The binder covers a patch of archaeal SepF, a cell division protein, where a helical face meets neighbouring strands and a short loop. Nonpolar side chains lie there among arginines and glutamates.

Target sequence: MQKTESPTYLKAITIRDQSDIHSIKDDMKKNMILILRVTPLAQKDVEQLRKLVEELYAQAKNFNADIARLGEERIIVTPPGVKIWKPEYDLK

Starting binder, a nanobody: QLQLVESGGGLVQAGGSMRLSCAASRNSNILYMGWHRQAPGKQRELVAKIFGGGIDYADSVKGRFTISRDNTKNTVYLQMNSLKVEDTAVYYCAAKDLGEDFDYWGQGTQVTVSS

Backbone model:
Amino acid sequence: MQKTESPTYLKAITIRDQSDIHSIKDDMKKNMILILRVTPLAQKDVEQLRKLVEELYAQAKNFNADIARLGEERIIVTPPGVKIWKPEYDLK
Amino acid sequence: QLQLVESGGGLVQAGGSMRLSCAASRNSNILYMGWHRQAPGKQRELVAKIFGGGIDYADSVKGRFTISRDNTKNTVYLQMNSLKVEDTAVYYCAAKDLGEDFDYWGQGTQVTVSS
Repeated sequence: MQKTESPTYLKAITIRDQSDIHSIKDDMKKNMILILRVTPLAQKDVEQLRKLVEELYAQAKNFNADIARLGEERIIVTPPGVKIWKPEYDLK
Repeated sequence: QLQLVESGGGLVQAGGSMRLSCAASRNSNILYMGWHRQAPGKQRELVAKIFGGGIDYADSVKGRFTISRDNTKNTVYLQMNSLKVEDTAVYYCAAKDLGEDFDYWGQGTQVTVSS
């Protein structure tokens, strides 16, 4: 495809608390690329962050979305049709 | 499959320092990395875990141990200072990959602190 008539939006979200999961899951349905800064939640409780990210992974799988770590402090979530390029050294 | 390659460990005198390293075989989708230890006759316990810019330490090591992560080398380090005899244990590197139900573990390295 050579063009689209409107932009695909990218939304930056800072995750501060486990309950933020609800608004993030809603945003995942809006066909946006989400950039999630996870550090405030991680600094409270690394285990709460782990649970949140695993739940986001399950929802991404259900929506045929993609999800990956983006550096130390961020997680990226993409809508269907946008794939995150990943290293191939273990994936042939 | 994720492989964890540990280095460091050995014998050290009480009050001394030691640095452990653990390199993972691949870079993407590793959520957290960390260290656990198992002393003789005890259950394995968390020492330190790092994820997302946050760090959890066991109370018994706070102020003495420092975990750090170098994502460019896919490596986690444990700097152990002011070592005590009770720190004697086998230390295991651990990592959690996104979407997997289990943690990956290294083979363990012995740390022995002598008085």

Numbering runs sequentially along each chain, without an antibody scheme. All structures and effects on binding described here come from computation, not from laboratory measurement.

Initially, all three binding loops take part: Leu31 in CDR1 touches target Val53, Phe51 in CDR2 lies along the same helix, and Leu98 in CDR3 meets target Tyr57 and Ile67.

What does glycine in place of Asp101 do in the binder's CDR3? It makes a far poorer predicted binder, and the starting design is kept. Asp101 has no lasting contact with the target, yet the variant cannot be placed reliably. The contacts do not explain this.

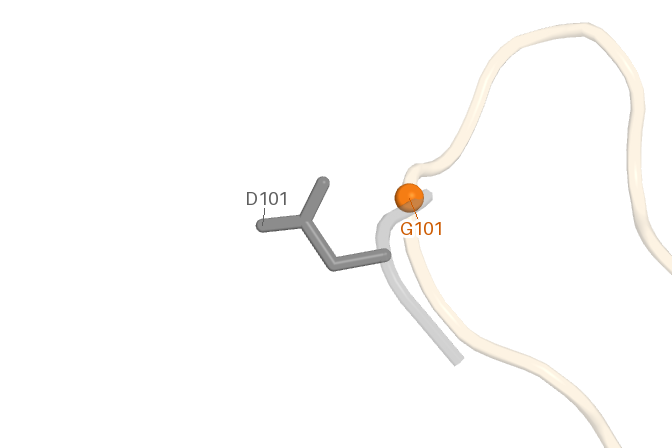
Glycine (orange) in place of Asp101 (gray), overlaid on the earlier pose, with no target residue (otherwise blue) near enough to draw. Throughout, dashed lines are the polar contacts of just the one model drawn; the text follows the consensus of the predictions, so the two can differ.

How does the binder fare with leucine in place of Gly52, isoleucine in place of Gly53 and arginine in place of Lys96? It is a far better predicted binder and becomes the best design so far. In CDR2, Leu52 trades glycine's backbone hydrogen bond to target Thr39 for packing against target Val38, Leu49, Arg69 and Ile75. Where Gly53 only grazes the surface, Ile53 rests on target Thr39, Glu72 and Glu73, with a hydrogen bond between its backbone and that of Glu72. In CDR3, Arg96 turns a faint contact with target Glu54 into a salt bridge, while binder Tyr32 leaves target Arg50. The nonpolar side chains probably fill space that glycine leaves empty, though this step isolates none of the swaps.

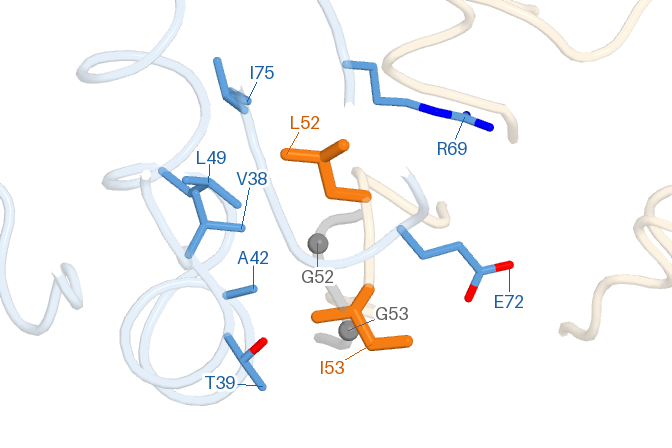
Leucine and isoleucine in place of Gly52 and Gly53, by target Val38, Thr39, Leu49, Glu72 and Ile75.

What follows from valine in place of binder Ile55 and glutamate in place of Leu98? The variant is a much poorer predicted binder and is dropped. No dependable pose emerges. Beforehand, Ile55 only brushes target Val46, while Leu98 sits on the target's strand at Ile67 and Ala68. Burying a charge against these nonpolar residues is plausibly costly, although the valine may contribute.

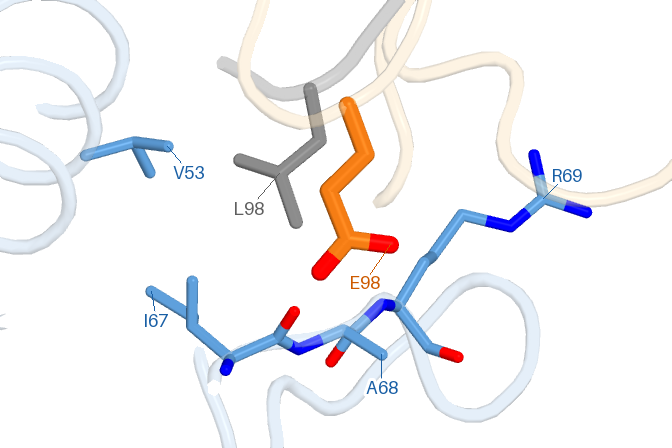
Glutamate in place of Leu98, overlaid on the earlier pose near target Ile67 and Ala68.

What if the binder takes valine in place of Ile53, lysine in place of Arg96 and isoleucine in place of Leu98? This step gives a poorer predicted binder and is not kept. Val53 retains the backbone bond to target Glu72 but stops packing against it, Lys96 still pairs with target Glu54, and Ile98 holds target Ile67 while exchanging Ala68 for the target's Val53. CDR1 gains contacts, and binder Asp56 loses target Val46. Altered packing may be responsible, but no single swap can be blamed.

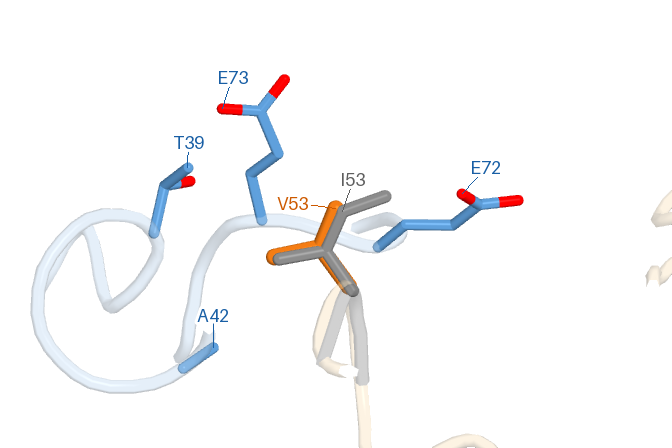
Valine in place of Ile53, beside target Thr39, Glu72 and Glu73.

How does phenylalanine in place of Gly54, in CDR2, turn out? A far poorer predicted binder results, so glycine stays. Gly54 lightly touches target Ala42 and Val46. The new ring lies on target Val46, Leu49, Arg50 and Val53, the surface used by binder Phe51, which loses Val46 and Leu49. The pose shifts, and although CDR1 finds new contacts, its Ile30 loses a backbone hydrogen bond to target Arg69. The rings appear to compete for one site.

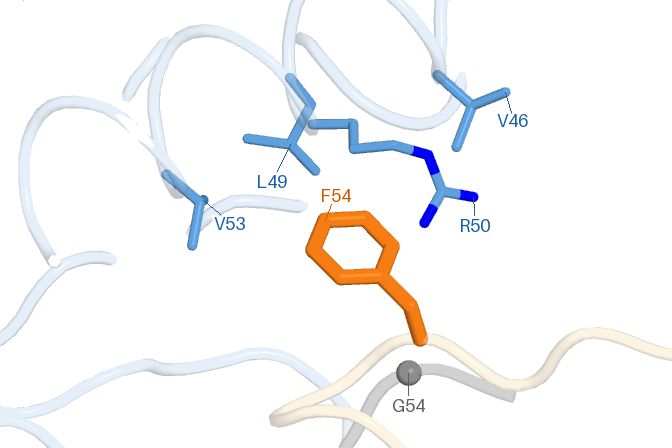
Phenylalanine in place of Gly54, by target Val46, Leu49, Arg50 and Val53, with the old binder overlaid on the new pose.

What about leucine in place of both Ile53 and Gly99 of the binder? The pair makes a much poorer predicted binder and is discarded. Before the swaps, Ile53 fits against the target loop at Glu72 and Glu73, and Gly99 skims target Tyr57; afterwards the binder's position is uncertain. Either leucine's different branching at 53 or added bulk and reduced flexibility at 99 could be the cause.

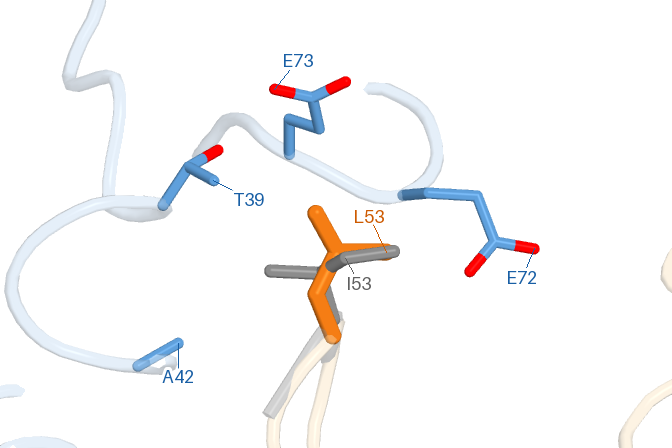
Leucine in place of Ile53, near target Thr39, Glu72 and Glu73.

What happens in CDR2 with serine in place of Phe51 and valine in place of Gly54? This is a far poorer predicted binder, and neither swap is retained. The complex has no reliable arrangement. Small, polar serine presumably cannot replace a ring that covers target Val46, Leu49, Arg50 and Val53, and valine may crowd the spot beside target Ala42. Their effects cannot be separated here.

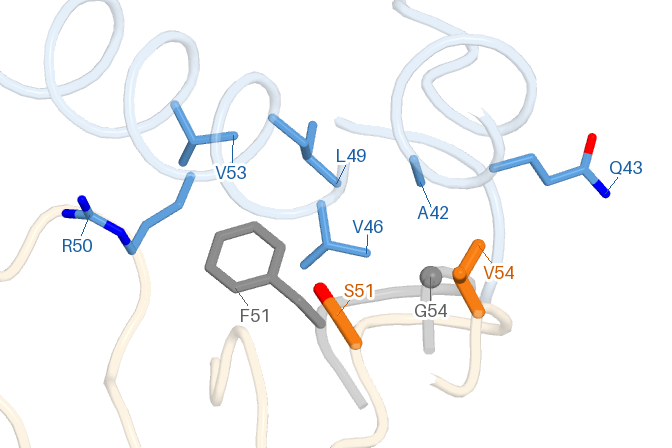
Serine and valine in place of Phe51 and Gly54, facing target Ala42, Val46, Leu49, Arg50 and Val53.

Where does glycine in place of each of binder Leu52, Ile53 and Glu100 lead? It leads to a much poorer predicted binder, which is set aside. Positions 52 and 53 give up their packing, including that on target Val38, Leu49 and Ile75, for glancing contacts. The pose moves, and binder Asp56 leaves target Val46. Position 100 has no stable contact either way, so the lost CDR2 side chains are the likelier cause. Keeping Arg96 does not compensate.

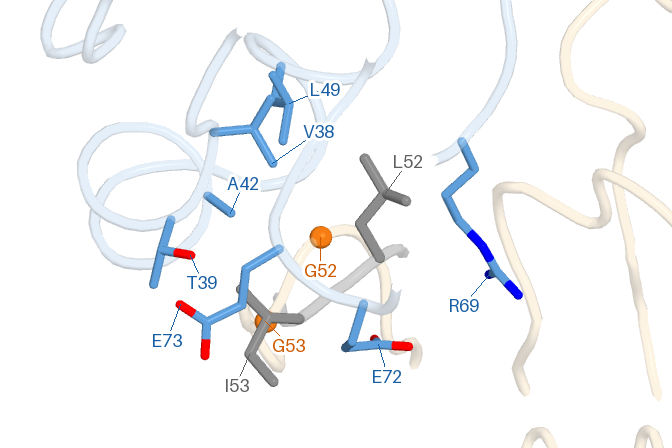
Glycines in place of Leu52 and Ile53, with target Val38, Thr39, Leu49 and Glu72.

What comes of valine in place of binder Leu31 together with glycine in place of Asp101? The combination is a better predicted binder and is now the best design so far. Leu31 touches target Val53, whereas Val31 lies against target Arg69, whose long side chain offers some nonpolar surface. Gly101 just reaches target Tyr57, binder Asn29 gains target Ala68, and binder Phe51 loses target Val46. Since Gly101 alone does badly in the starting design, its effect seems to depend on Val31 or on the swaps adopted earlier.

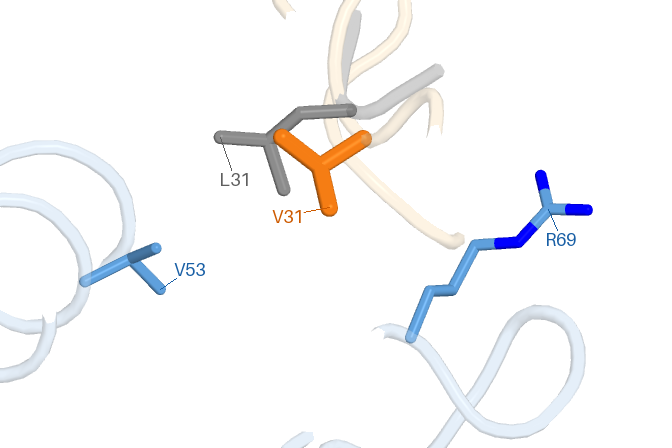
Valine in place of Leu31, with target Val53 and Arg69.

How does the binder respond to alanine in place of Gly54? It becomes a poorer predicted binder, and the swap is dropped. The added methyl group settles against target Ala42 and Val46, but binder Val31 loses target Arg69 and binder Asp56 loses target Val46. Even a small side chain here seems to disturb the fit elsewhere.

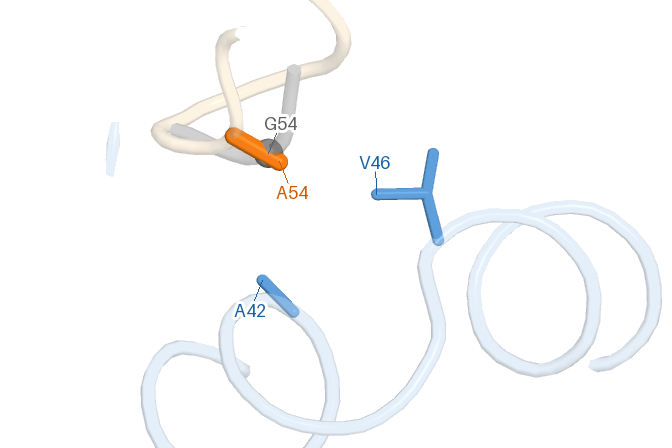
Alanine in place of Gly54, next to target Ala42 and Val46.

What is the effect of glutamine in place of binder Leu52, lysine in place of Ile53 and isoleucine in place of Leu98? Together they give a far poorer predicted binder, which is not kept. No trustworthy pose is found. Polar glutamine probably suits target Val38, Leu49 and Ile75 less well than leucine does, and lysine brings no rescue despite nearby target Glu72 and Glu73. The reshaped side chain at 98, by target Ile67, may also matter.

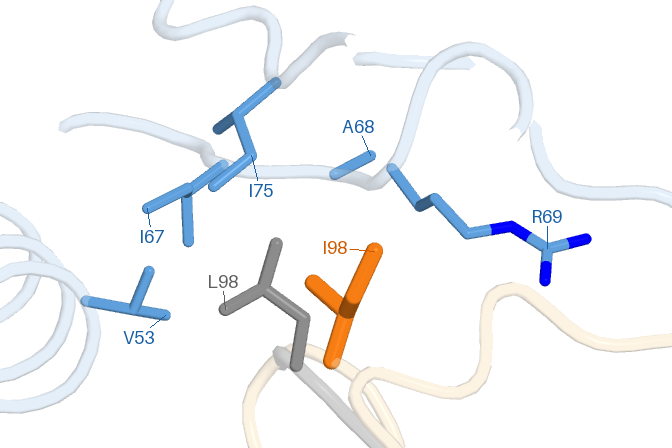
Isoleucine in place of Leu98, overlaid on the earlier pose near target Ile67, Ala68 and Ile75.

And aspartate in place of binder Gly54? The outcome is a much poorer predicted binder, so glycine remains. The variant has no well-defined placement. Aspartate would bring bulk and charge to nonpolar target Ala42 and Val46, which glycine scarcely touches, and the loop may also need glycine's backbone freedom.

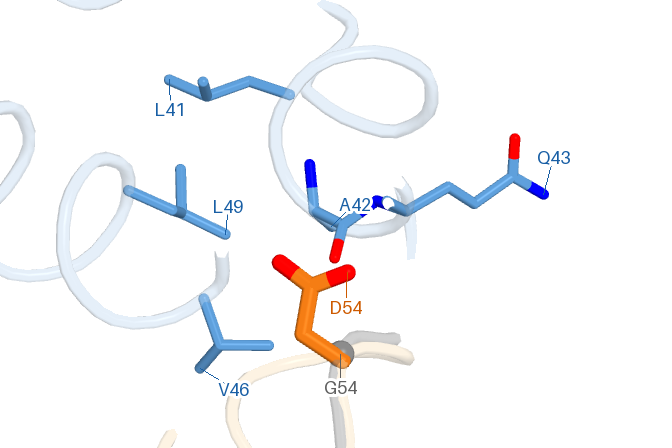
Aspartate in place of Gly54, overlaid on the earlier pose by target Ala42, Gln43 and Val46.

What does tyrosine in place of Asp103, in CDR3, bring? It yields a better predicted binder, carried forward as the best design so far. Neither side chain contacts the target consistently. Elsewhere, binder Lys49 is no longer close to the like charge of target Arg50, and binder Asn29 leaves target Ala68. Reduced repulsion might help, but no direct contact accounts for the gain.

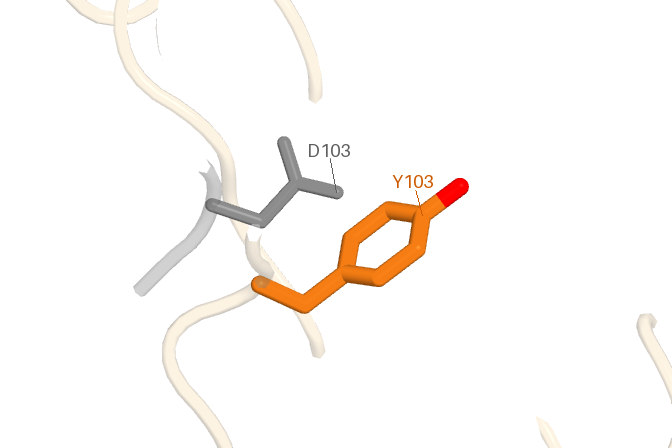
Tyrosine in place of Asp103, with no target residue close enough to show.

How do tryptophan in place of binder Asn29 and tyrosine in place of Gly54 fare? They produce a far poorer predicted binder and are discarded. The original residues make only light contact, Asn29 with target Arg69 and Gly54 with target Ala42 and Val46, and with the rings present the pose is unresolved. Crowding at 54 would match the other swaps there, while tryptophan's share is unknown.

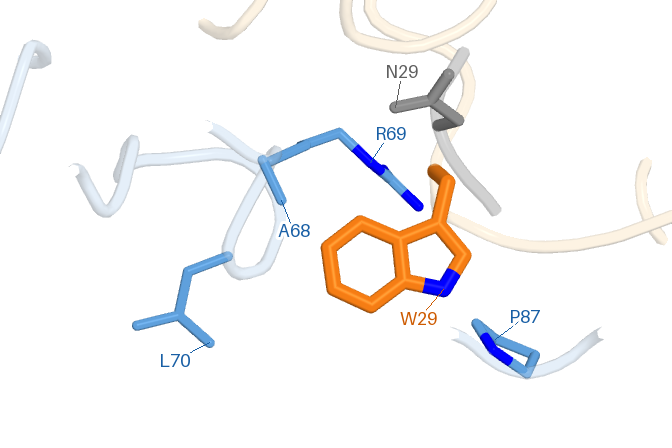
Tryptophan in place of Asn29, overlaid on the earlier pose near target Ala68, Arg69 and Pro87.

What if CDR3 carries glutamate in place of Asp97 and phenylalanine in place of Leu98? That design is a much poorer predicted binder and goes no further. It cannot be positioned with confidence. Asp97 has no regular partner on the target, whereas Leu98 fits against target Ile67 and Ala68. A ring may be too large there, though the longer acid could also upset the loop.

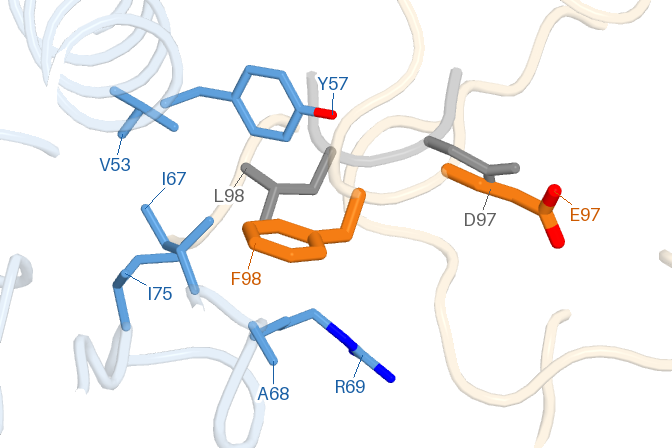
Glutamate and phenylalanine in place of Asp97 and Leu98, overlaid on the earlier pose by target Tyr57, Ile67 and Ala68.

What does valine in place of binder Ile53 do alone? The variant is neither a better nor a poorer predicted binder to any clear degree, and isoleucine stays. Valine keeps the packing on target Thr39, Glu72 and Glu73 and the backbone bond to Glu72. Both side chains branch next to the backbone, which may matter more than isoleucine's extra carbon.

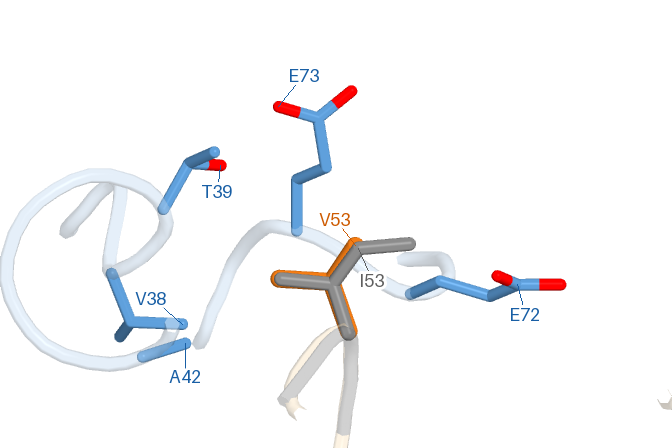
Valine in place of Ile53, with target Val38, Thr39, Glu72 and Glu73.

How does valine in place of binder Leu98 compare? It gives about as good a predicted binder, and leucine is retained. Valine still rests on target Ile67 and Ala68, with some contacts rearranged in CDR1 and CDR2. This part of the strand appears to accept a smaller aliphatic side chain.

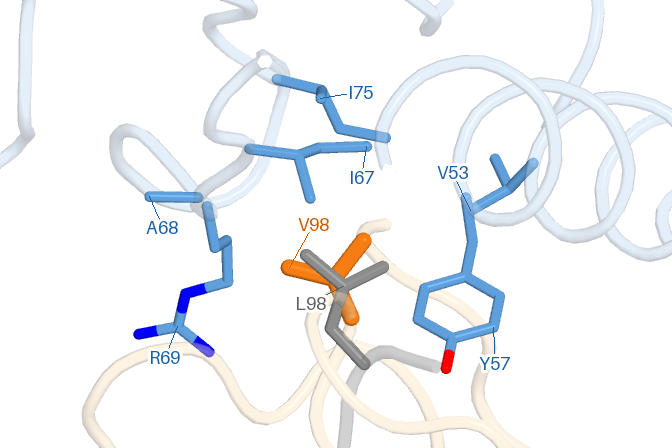
Valine in place of Leu98, beside target Ile67, Ala68 and Ile75.

What results from leucine in place of binder Asn27, serine in place of Asn29 and glutamine in place of Gly99? Predicted binding is roughly unchanged, and the best design so far stands. Position 27 keeps its hydrogen bond to target Arg69, understandably, since it uses the backbone. Ser29 loses a faint contact with that arginine, while Gln99 reaches target Ala68 and Lys86. The new packing may be offset as binder Leu52 loses target Leu49 and like charges approach, including binder Lys49 and target Arg50.

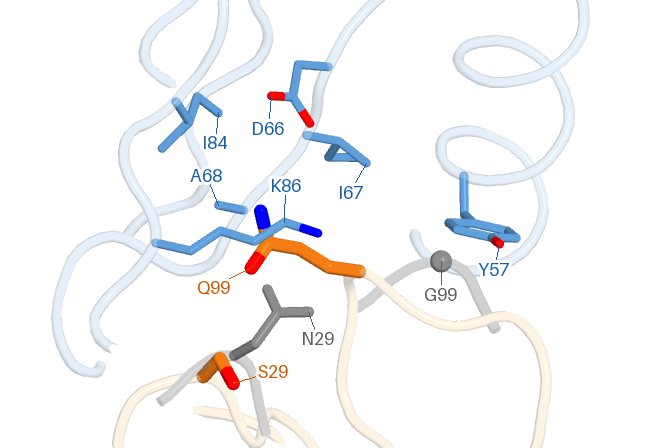
Glutamine and serine in place of Gly99 and Asn29, near target Tyr57, Ala68 and Lys86, with the old binder overlaid on the new pose.

The best design overall carries Val31, Leu52, Ile53, Arg96, Gly101 and Tyr103. It is a far better predicted binder than the starting nanobody, and its interface is modelled with confidence.

Its sequence: QLQLVESGGGLVQAGGSMRLSCAASRNSNIVYMGWHRQAPGKQRELVAKIFLIGIDYADSVKGRFTISRDNTKNTVYLQMNSLKVEDTAVYYCAARDLGEGFYYWGQGTQVTVSS

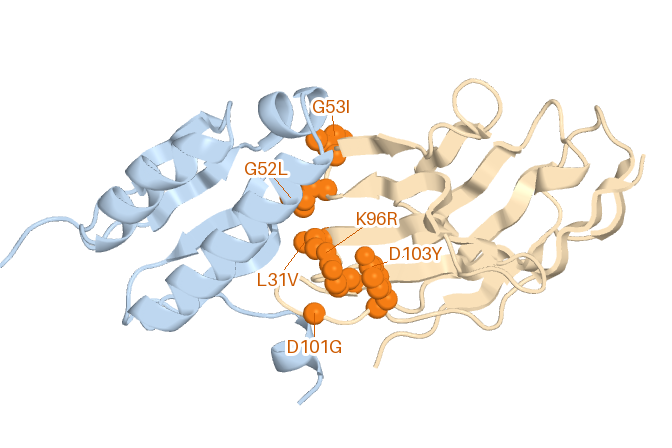
The final complex, with the target pale blue, the binder pale orange and side chains that differ from the start as orange spheres.

Against this surface, the predictions favor a nonpolar CDR2: Phe51 on the target helix, Leu52 against target Val38, Leu49 and Ile75, and isoleucine or valine at 53, bonded through its backbone to target Glu72. Leucine or valine at binder position 98 covers target Ile67 and Ala68. Around this core, CDR1 holds target Arg69 through backbone hydrogen bonds and Val31, while binder Lys49, Arg96 and framework Arg69 pair with target Glu47, Glu54 and Glu72, respectively. Binder Tyr103 is favored without a steady contact.

The predictions also favor keeping binder Gly54, since every variant that replaces it fares worse. On the less direct evidence of combined swaps, they argue against glycine or polar side chains at binder positions 51 to 53, and against an acidic or aromatic residue at 98.